# Substitutions in a minibinder against a bacterial anti-sigma factor antagonist

The surface that the binder covered on its target, a bacterial anti-sigma factor antagonist, was mostly helical, with a small contribution from loops. It combined hydrophobic side chains, small glycine and alanine residues, and several polar or charged groups. The binder was a helical protein of 91 residues.

Target sequence: MAGVEISIKMDGQIGIIAVAGSVDAHTVGDFDKKLKEVLAKTKSIIIDVAALEYIATAGLGALMASFNEVKKGGGNIILAGMSDKVKKVFDTMGFSKVFKIVGSVPEAKSAL

Starting binder sequence: NNEEEEAVQEIQALIDAYFAYGYELYRLVKEEPNDEEKEKLKRAVIRALKKAKEEVERKIEELIKDEEEREELKERLDFVYREFIELLLEQ

Here is the predicted structure of the unmutated complex.
């Protein structure tokens, strides 16, 4: 079963979450927990999805829930390094108009 | 035009909120350790998801004048609903 590896790095007030592997019903709990941990520290969040291979509905829901909370607090979540495969999922759901999606973490830092 | 684009953006925001709502309700069911309470919660959550879906559908009908755009947004909303129902039934 494919899993997920999640790492967190703080760069000043910016929380950077690197997600590798797959976010689905089996792994969404781990993903959501890490999102909540960063959200407790900052509202300026970058999710580095360069190694994200797959994201299912549960993962998209968890992401959207955290996004709504961040926006209520006046912050943002920027997605960096998204693959074409994952981008097509985001396009289909209309999320490309919701999230700022950029090519790299350095670019995301400049956009915050 | 700007008015139609603004209406579509408003509906997309409602669909986004519905997606987040569905996840939070699904999480409540998933995290409930008591089997009997979990089954009661599942039924309540399914009813809540259906009611909320109907509310968003009413807004789509109210705000979106183009028939093709209405159907596209309804299909997107319905997809989210069906996905969360499937996840809930697996609990």
């Amino acid at each position: 079963m494919a899993g997920v590896e999640i790492s967190i790095k703080m760069d000043g007030q910016i929380g950077i979450i690197a997600v590798a592997g797959s976010v689905d019903a089996h792994t969404v709990g781990d993903f959501d927990k890490k999102l909540k941990e960063v959200l407790a520290k900052t509202k300026s969040i970058i999710i580095d999805v360069a190694a994200l291979e797959y994201i299912a509905t549960a993962g998209l829901g968890a992401l959207m829930a955290s996004f709504n909370e961040v926006k209520k607090g006046g912050g943002n979540i920027i997605l960096a390094g998204m693959s074409d495969k994952v981008k097509k999922v985001f396009d289909t759901m209309g999320f490309s108009k919701v999230f700022k999606i950029v090519g790299s973490v350095p670019e995301a830092k400049s956009a915050l | 035009n700007n008015e139609e684009e603004e209406a579509v953006q408003e509906i997309q925001a409602l669909i986004d909120a519905y997606f987040a709502y569905g996840y939070e309700l699904y999480r409540l069911v998933k995290e409930e350790p008591n089997d009997e309470e979990k089954e009661k919660l599942k039924r309540a959550v399914i009813r809540a998801l259906k009611k909320a879906k109907e509310e968003v559908e009413r807004k789509i009908e109210e705000l979106i004048k183009d028939e093709e755009e209405r159907e596209e947004l309804k299909e997107r909303l319905d997809f989210v609903y069906r996905e969360f129902i499937e996840l809930l039934l697996e609990q």

Nothing was tested at the bench; all structures and effects on binding were computed. Each variant was built from, and compared with, the best design up to that point, called the current lead.

1. When R27T was applied to the starting binder, predicted binding went down. The substitution replaced a long, positive side chain in helix 1 with a short, branched one that generally suits helices less well. Neither design could be placed reliably on the target, so no contact explained the loss.

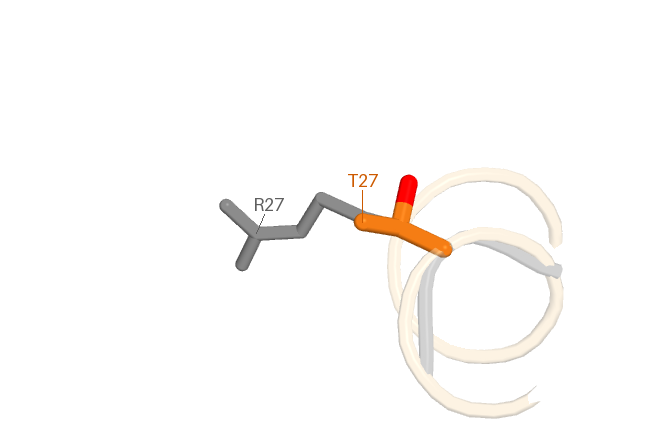
R27T, with the old binder overlaid on the new pose, the old side chain gray and the new one orange; target residues, blue in these close-ups, were too distant to draw. In every panel, a dashed line is a polar contact in that particular model; the text goes by what most predictions agree on, which may be fewer bonds.

2. Carrying R27Y, the binder was predicted to be impaired in binding relative to the current lead. Tyrosine, like threonine, removed the positive charge at this position. That may have mattered, but the binding geometry was uncertain both before and after.

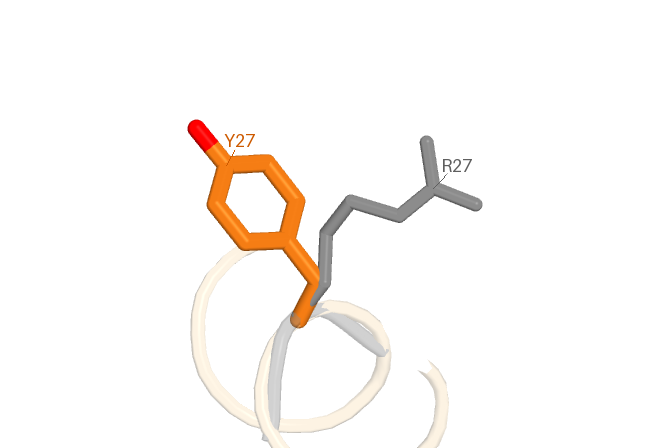
R27Y, with the old binder overlaid on the new pose and no target residue near enough to draw.

3. Introducing F19I in helix 1 and R76K in helix 3 lowered computed binding. The first kept a hydrophobic side chain and the second a positive one, though both changed shape. With no dependable complex for either design, the loss could not be assigned to one substitution.

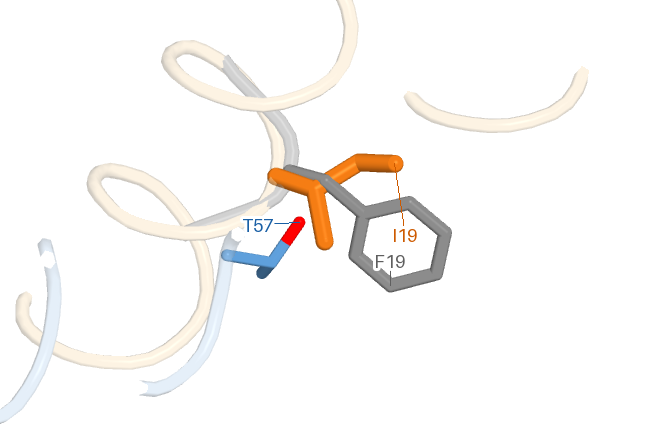
F19I and target Thr57, with the old binder overlaid on the new pose.

4. E83K rendered the binder less potent at binding the target, according to the prediction. It reversed a charge on helix 3, but neither glutamate nor lysine could be located against the target with any certainty, leaving the cause open.

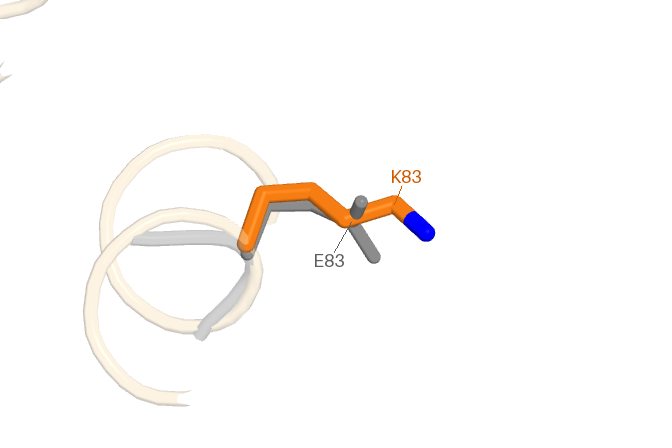
E83K, with the old binder overlaid on the new pose and no target residue within drawing range.

5. The Y23K variant was predicted to bind the target worse. An aromatic ring in helix 1 gave way to a flexible, charged chain. Again there were no trustworthy contacts to compare, and the starting design remained the current lead.

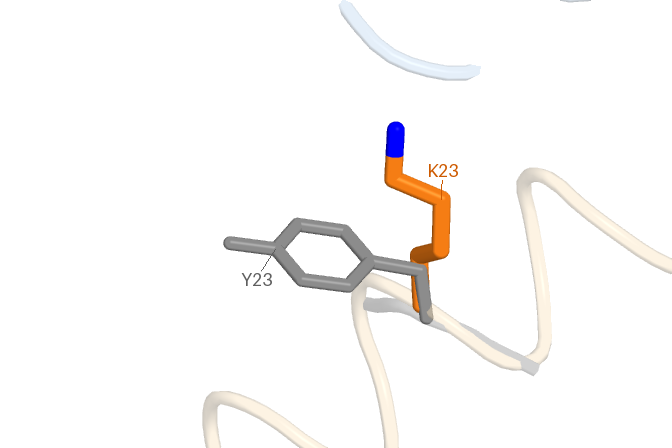
Y23K, with the old binder overlaid on the new pose and no target residue close enough to show.

6. When Q12N was applied, predicted binding went up. Shortening this helix 1 amide by one carbon gave a design with a well-defined position on the target. Binder Asn12 itself made no lasting contact there, so the benefit may have been indirect. This variant became the current lead.

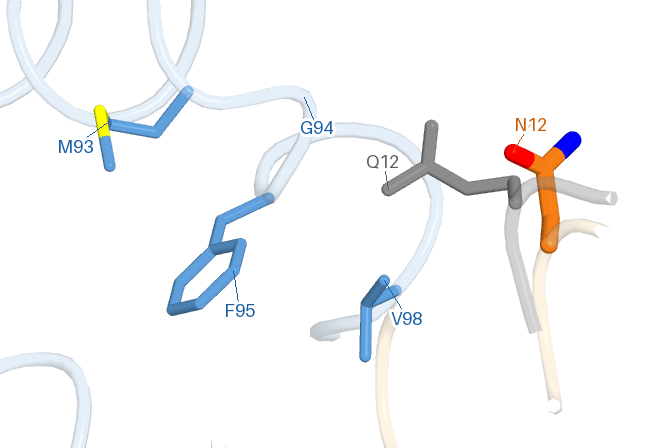
Q12N with target Met93, Gly94, Phe95 and Val98.

7. Carrying F19I as its only new substitution, the binder was impaired in modelled binding. In the current lead, Phe19 lay against target Thr57, Leu60, Gly61, Met93 and Phe95; with isoleucine, the binder's placement became uncertain. The smaller, branched side chain probably could not cover this largely hydrophobic patch as the ring did.

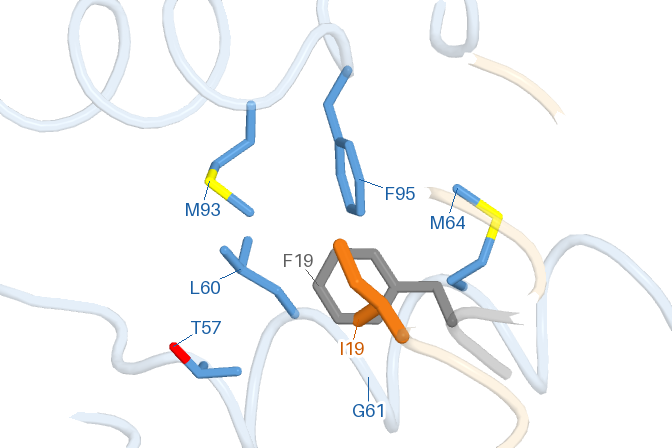
F19I with target Thr57, Leu60, Gly61, Met64, Met93 and Phe95.

8. Introducing R76W lowered predicted binding sharply. Binder Arg76 had reached from helix 3 to form a hydrogen bond with the backbone of target Met93, whereas the variant had no clear binding mode. A bulky, rigid indole presumably could not reproduce the reach and geometry of arginine.

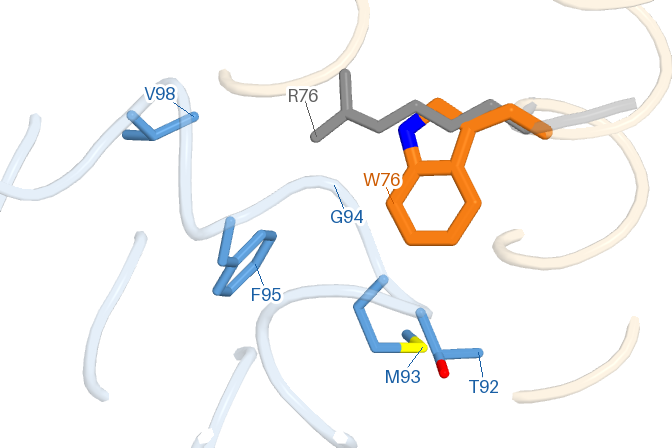
R76W, overlaid on the earlier design's pose, with target Thr92, Met93, Gly94, Phe95 and Val98.

9. L87E left the binder less potent in computed binding. Leu87, on binder helix 3, had rested against target Thr57 and Ala58, and glutamate left the complex poorly defined. Putting a charge beside their methyl groups was probably unfavorable. The current lead still carried only Q12N.

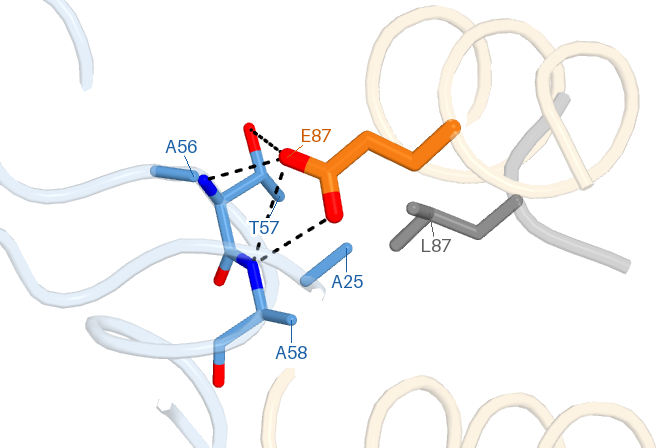
L87E with target Ala25, Ala56, Thr57 and Ala58.

10. The D16A variant was predicted to bind the target better. Both side chains at this helix 1 position touched target Met64, but alanine did so without holding a charge against a hydrophobic neighbor, a likely reason for the gain. Elsewhere, binder Phe19 picked up target Met64, binder Arg76 exchanged its hydrogen bond to target Met93 for a packing contact, and binder Leu87 lost target Ala58. D16A was carried forward.

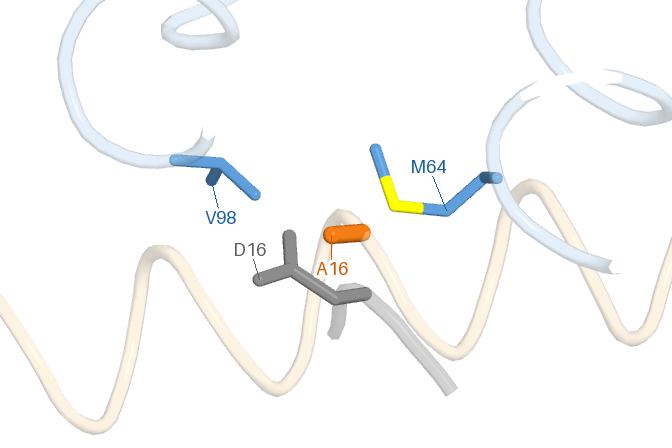
D16A with target Met64 and Val98.

11. When A20D was applied, predicted binding fell steeply. Ala20, one turn along helix 1 from binder Ala16, had nestled against target Met64 and Ala65; the aspartate variant could not be positioned reliably. The larger, charged group probably lacked both room and access to water. At both positions beside target Met64, alanine fared better than aspartate.

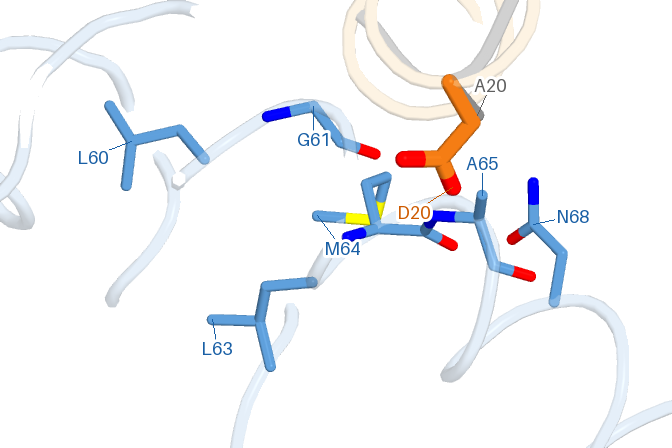
A20D, overlaid on the earlier design's pose, with target Leu60, Gly61, Leu63, Met64, Ala65 and Asn68.

12. Carrying R27K, the binder was essentially unchanged in predicted binding. Binder Arg27 had only grazed target Asp32, while lysine formed a salt bridge with it. Such a pair can add little when its attraction is offset by the cost of shedding water, which may have happened here. The current lead kept arginine.

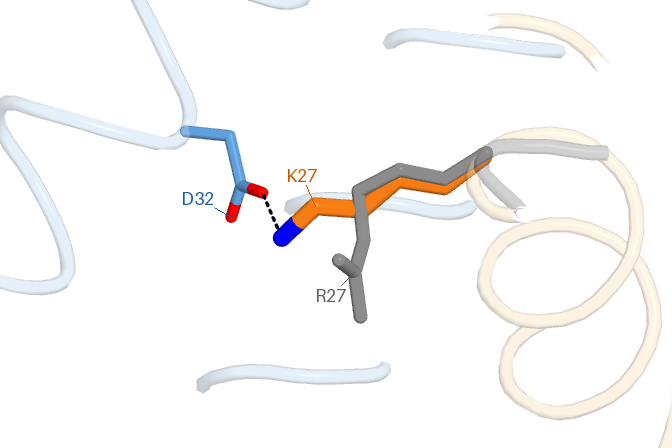
R27K with target Asp32.

13. Introducing A17N raised computed binding greatly. On helix 1, Ala17 had scarcely reached target Asn68, whereas asparagine formed a hydrogen bond with it. Amides can both donate and accept hydrogen bonds, so the longer, polar side chain plausibly supplied a missing partner. Binder Phe84 also gained contact with target Ala58, while binder Phe19 lost target Met64. A17N joined Q12N and D16A in the current lead.

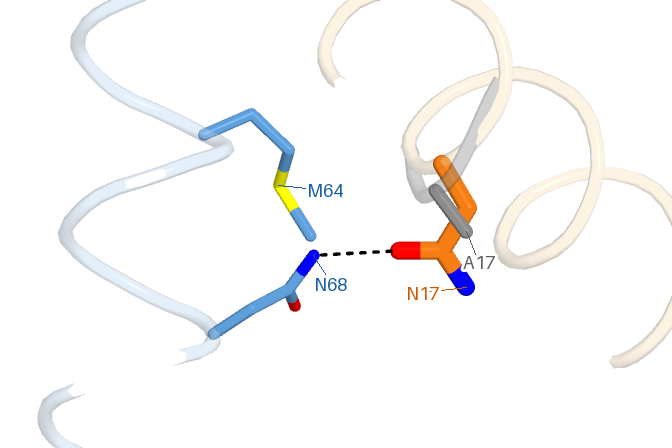
A17N with target Met64 and Asn68.

14. Together, F19D and F79R rendered the binder far less potent in modelled binding. Binder Phe19 had covered target Thr57, Leu60, Met93 and Phe95, and Phe79 on helix 3 had also leaned on that methionine. With both rings replaced by charged groups, no dependable arrangement remained. Lost hydrophobic packing was the likely cause, though the share of each substitution was unknown.

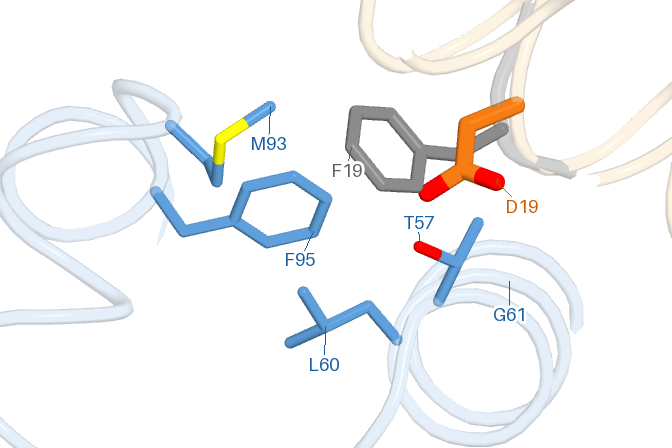
F19D, overlaid on the earlier design's pose, with target Thr57, Leu60, Gly61, Met93 and Phe95.

15. The R27K variant, now built on the lead containing A17N, was predicted to bind about as well. Lysine again turned a glancing contact with target Asp32 into a salt bridge, and again it was not kept. In both backgrounds, an attractive-looking contact brought no clear advantage.

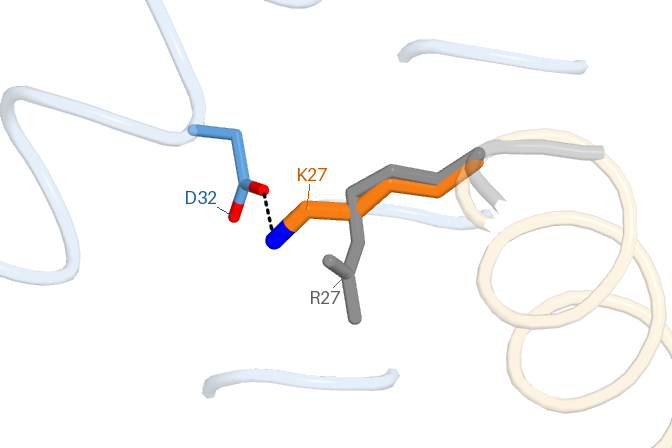
R27K beside target Asp32.

16. When I11M was applied, predicted binding stayed about flat. Neither isoleucine nor methionine at this helix 1 position engaged the target consistently, so exchanging one hydrophobic side chain for another probably mattered little to the interface. The current lead retained Ile11.

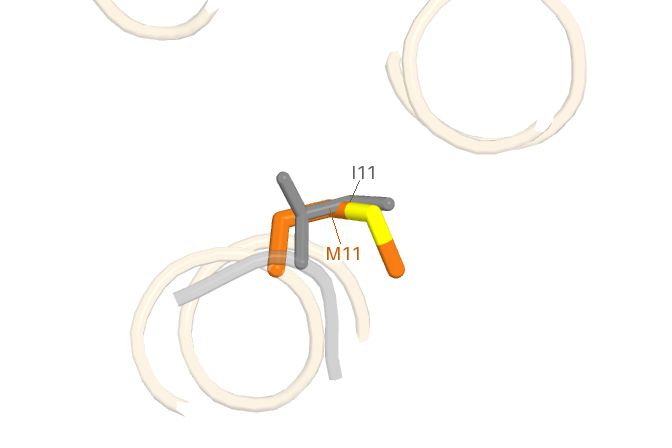
I11M, with no target residue near enough to draw.

17. Carrying A13V and E24L, both in helix 1, the binder was improved in predicted binding. Position 13 had no stable target contact before or after. At position 24, both residues lay against target Ala65, whose methyl group should suit leucine better than glutamate. Binder Gln9 also gained a hydrogen bond to the backbone of target Lys97, and binder Arg27 a salt bridge with target Asp32. Neither substitution was tried alone, so neither could take the credit, and both were carried forward.

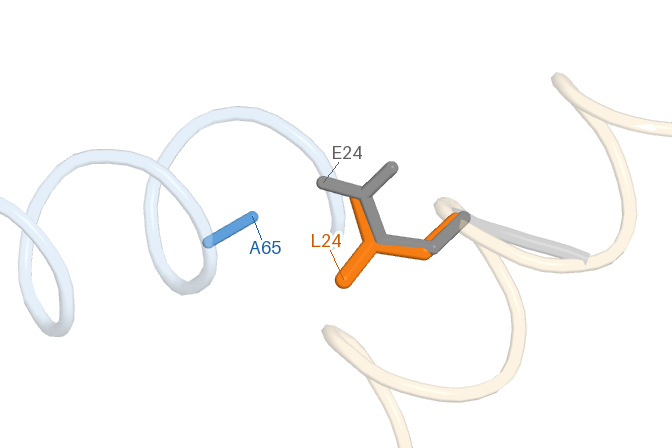
E24L with target Ala65.

18. Introducing Y26F left computed binding about where it was. Removing the hydroxyl from this helix 1 residue ended its faint contact with target Ala25, which binder Leu87 now touched. The hydroxyl apparently contributed little, and the substitution was not kept.

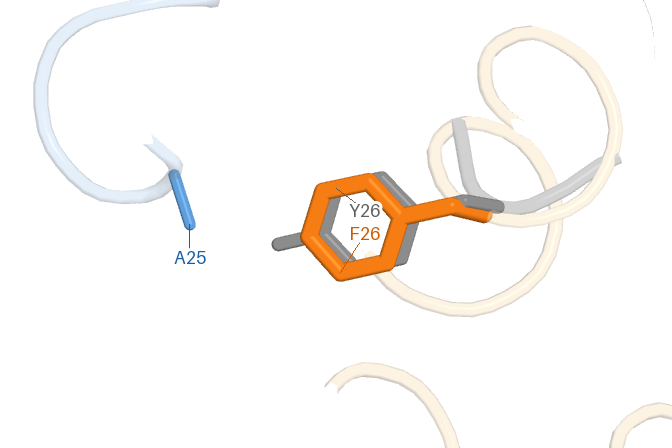
Y26F with target Ala25.

The best design overall was variant 17, which carried Q12N, A13V, D16A, A17N and E24L. It was predicted to bind far better than the starting design, and its interface was modelled with confidence.

Final binder sequence: NNEEEEAVQEINVLIANYFAYGYLLYRLVKEEPNDEEKEKLKRAVIRALKKAKEEVERKIEELIKDEEEREELKERLDFVYREFIELLLEQ

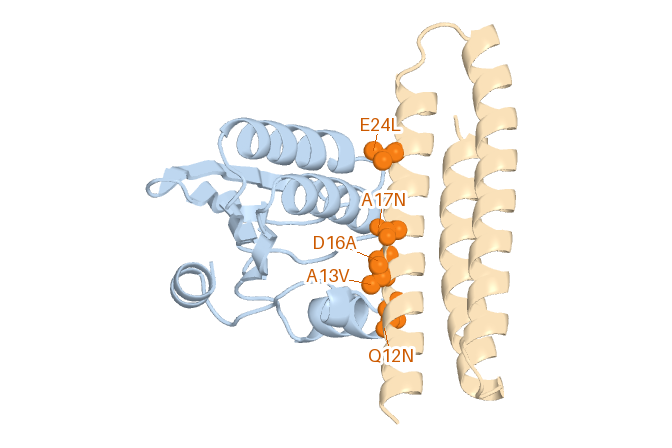
The whole final complex, with the target pale blue, the binder pale orange and the side chains that differ from the start as orange spheres.

Against this target, the predictions favored a hydrophobic center on binder helix 1. This meant an aromatic Phe19 against target Thr57, Leu60, Met93 and Phe95, with small, uncharged Ala16 and Ala20 beside target Met64. Further along, binder Leu24 met target Ala65, and binder Tyr23 lay across target Val28, Gly61 and Ala62 while hydrogen bonding to target Asp32. Helix 3 completed the surface, with Phe79 on target Met93, Glu83 on target Thr57, and Phe84 on target Thr57 and Ala58.

Around that center, the predictions favored polar side chains that reached a partner, most clearly binder Asn17 with target Asn68. In the final model, binder Arg76 bonded to the backbone of target Thr92, and binder Gln9 to that of target Lys97. Arginine and lysine served about equally at binder position 27, near target Asp32, although the final arginine also lay close to the like charge of target Lys36. Asparagine was preferred to glutamine at binder position 12, for reasons the contacts did not reveal.

The predictions argued against aspartate at binder positions 16 and 20, glutamate at 87, tryptophan at 76, isoleucine at 19, and charges placed at 19 and 79 together. Lysine at 23 or 83 and threonine or tyrosine at 27 were also disfavored, though these were tried only before the binder had a well-defined position on the target.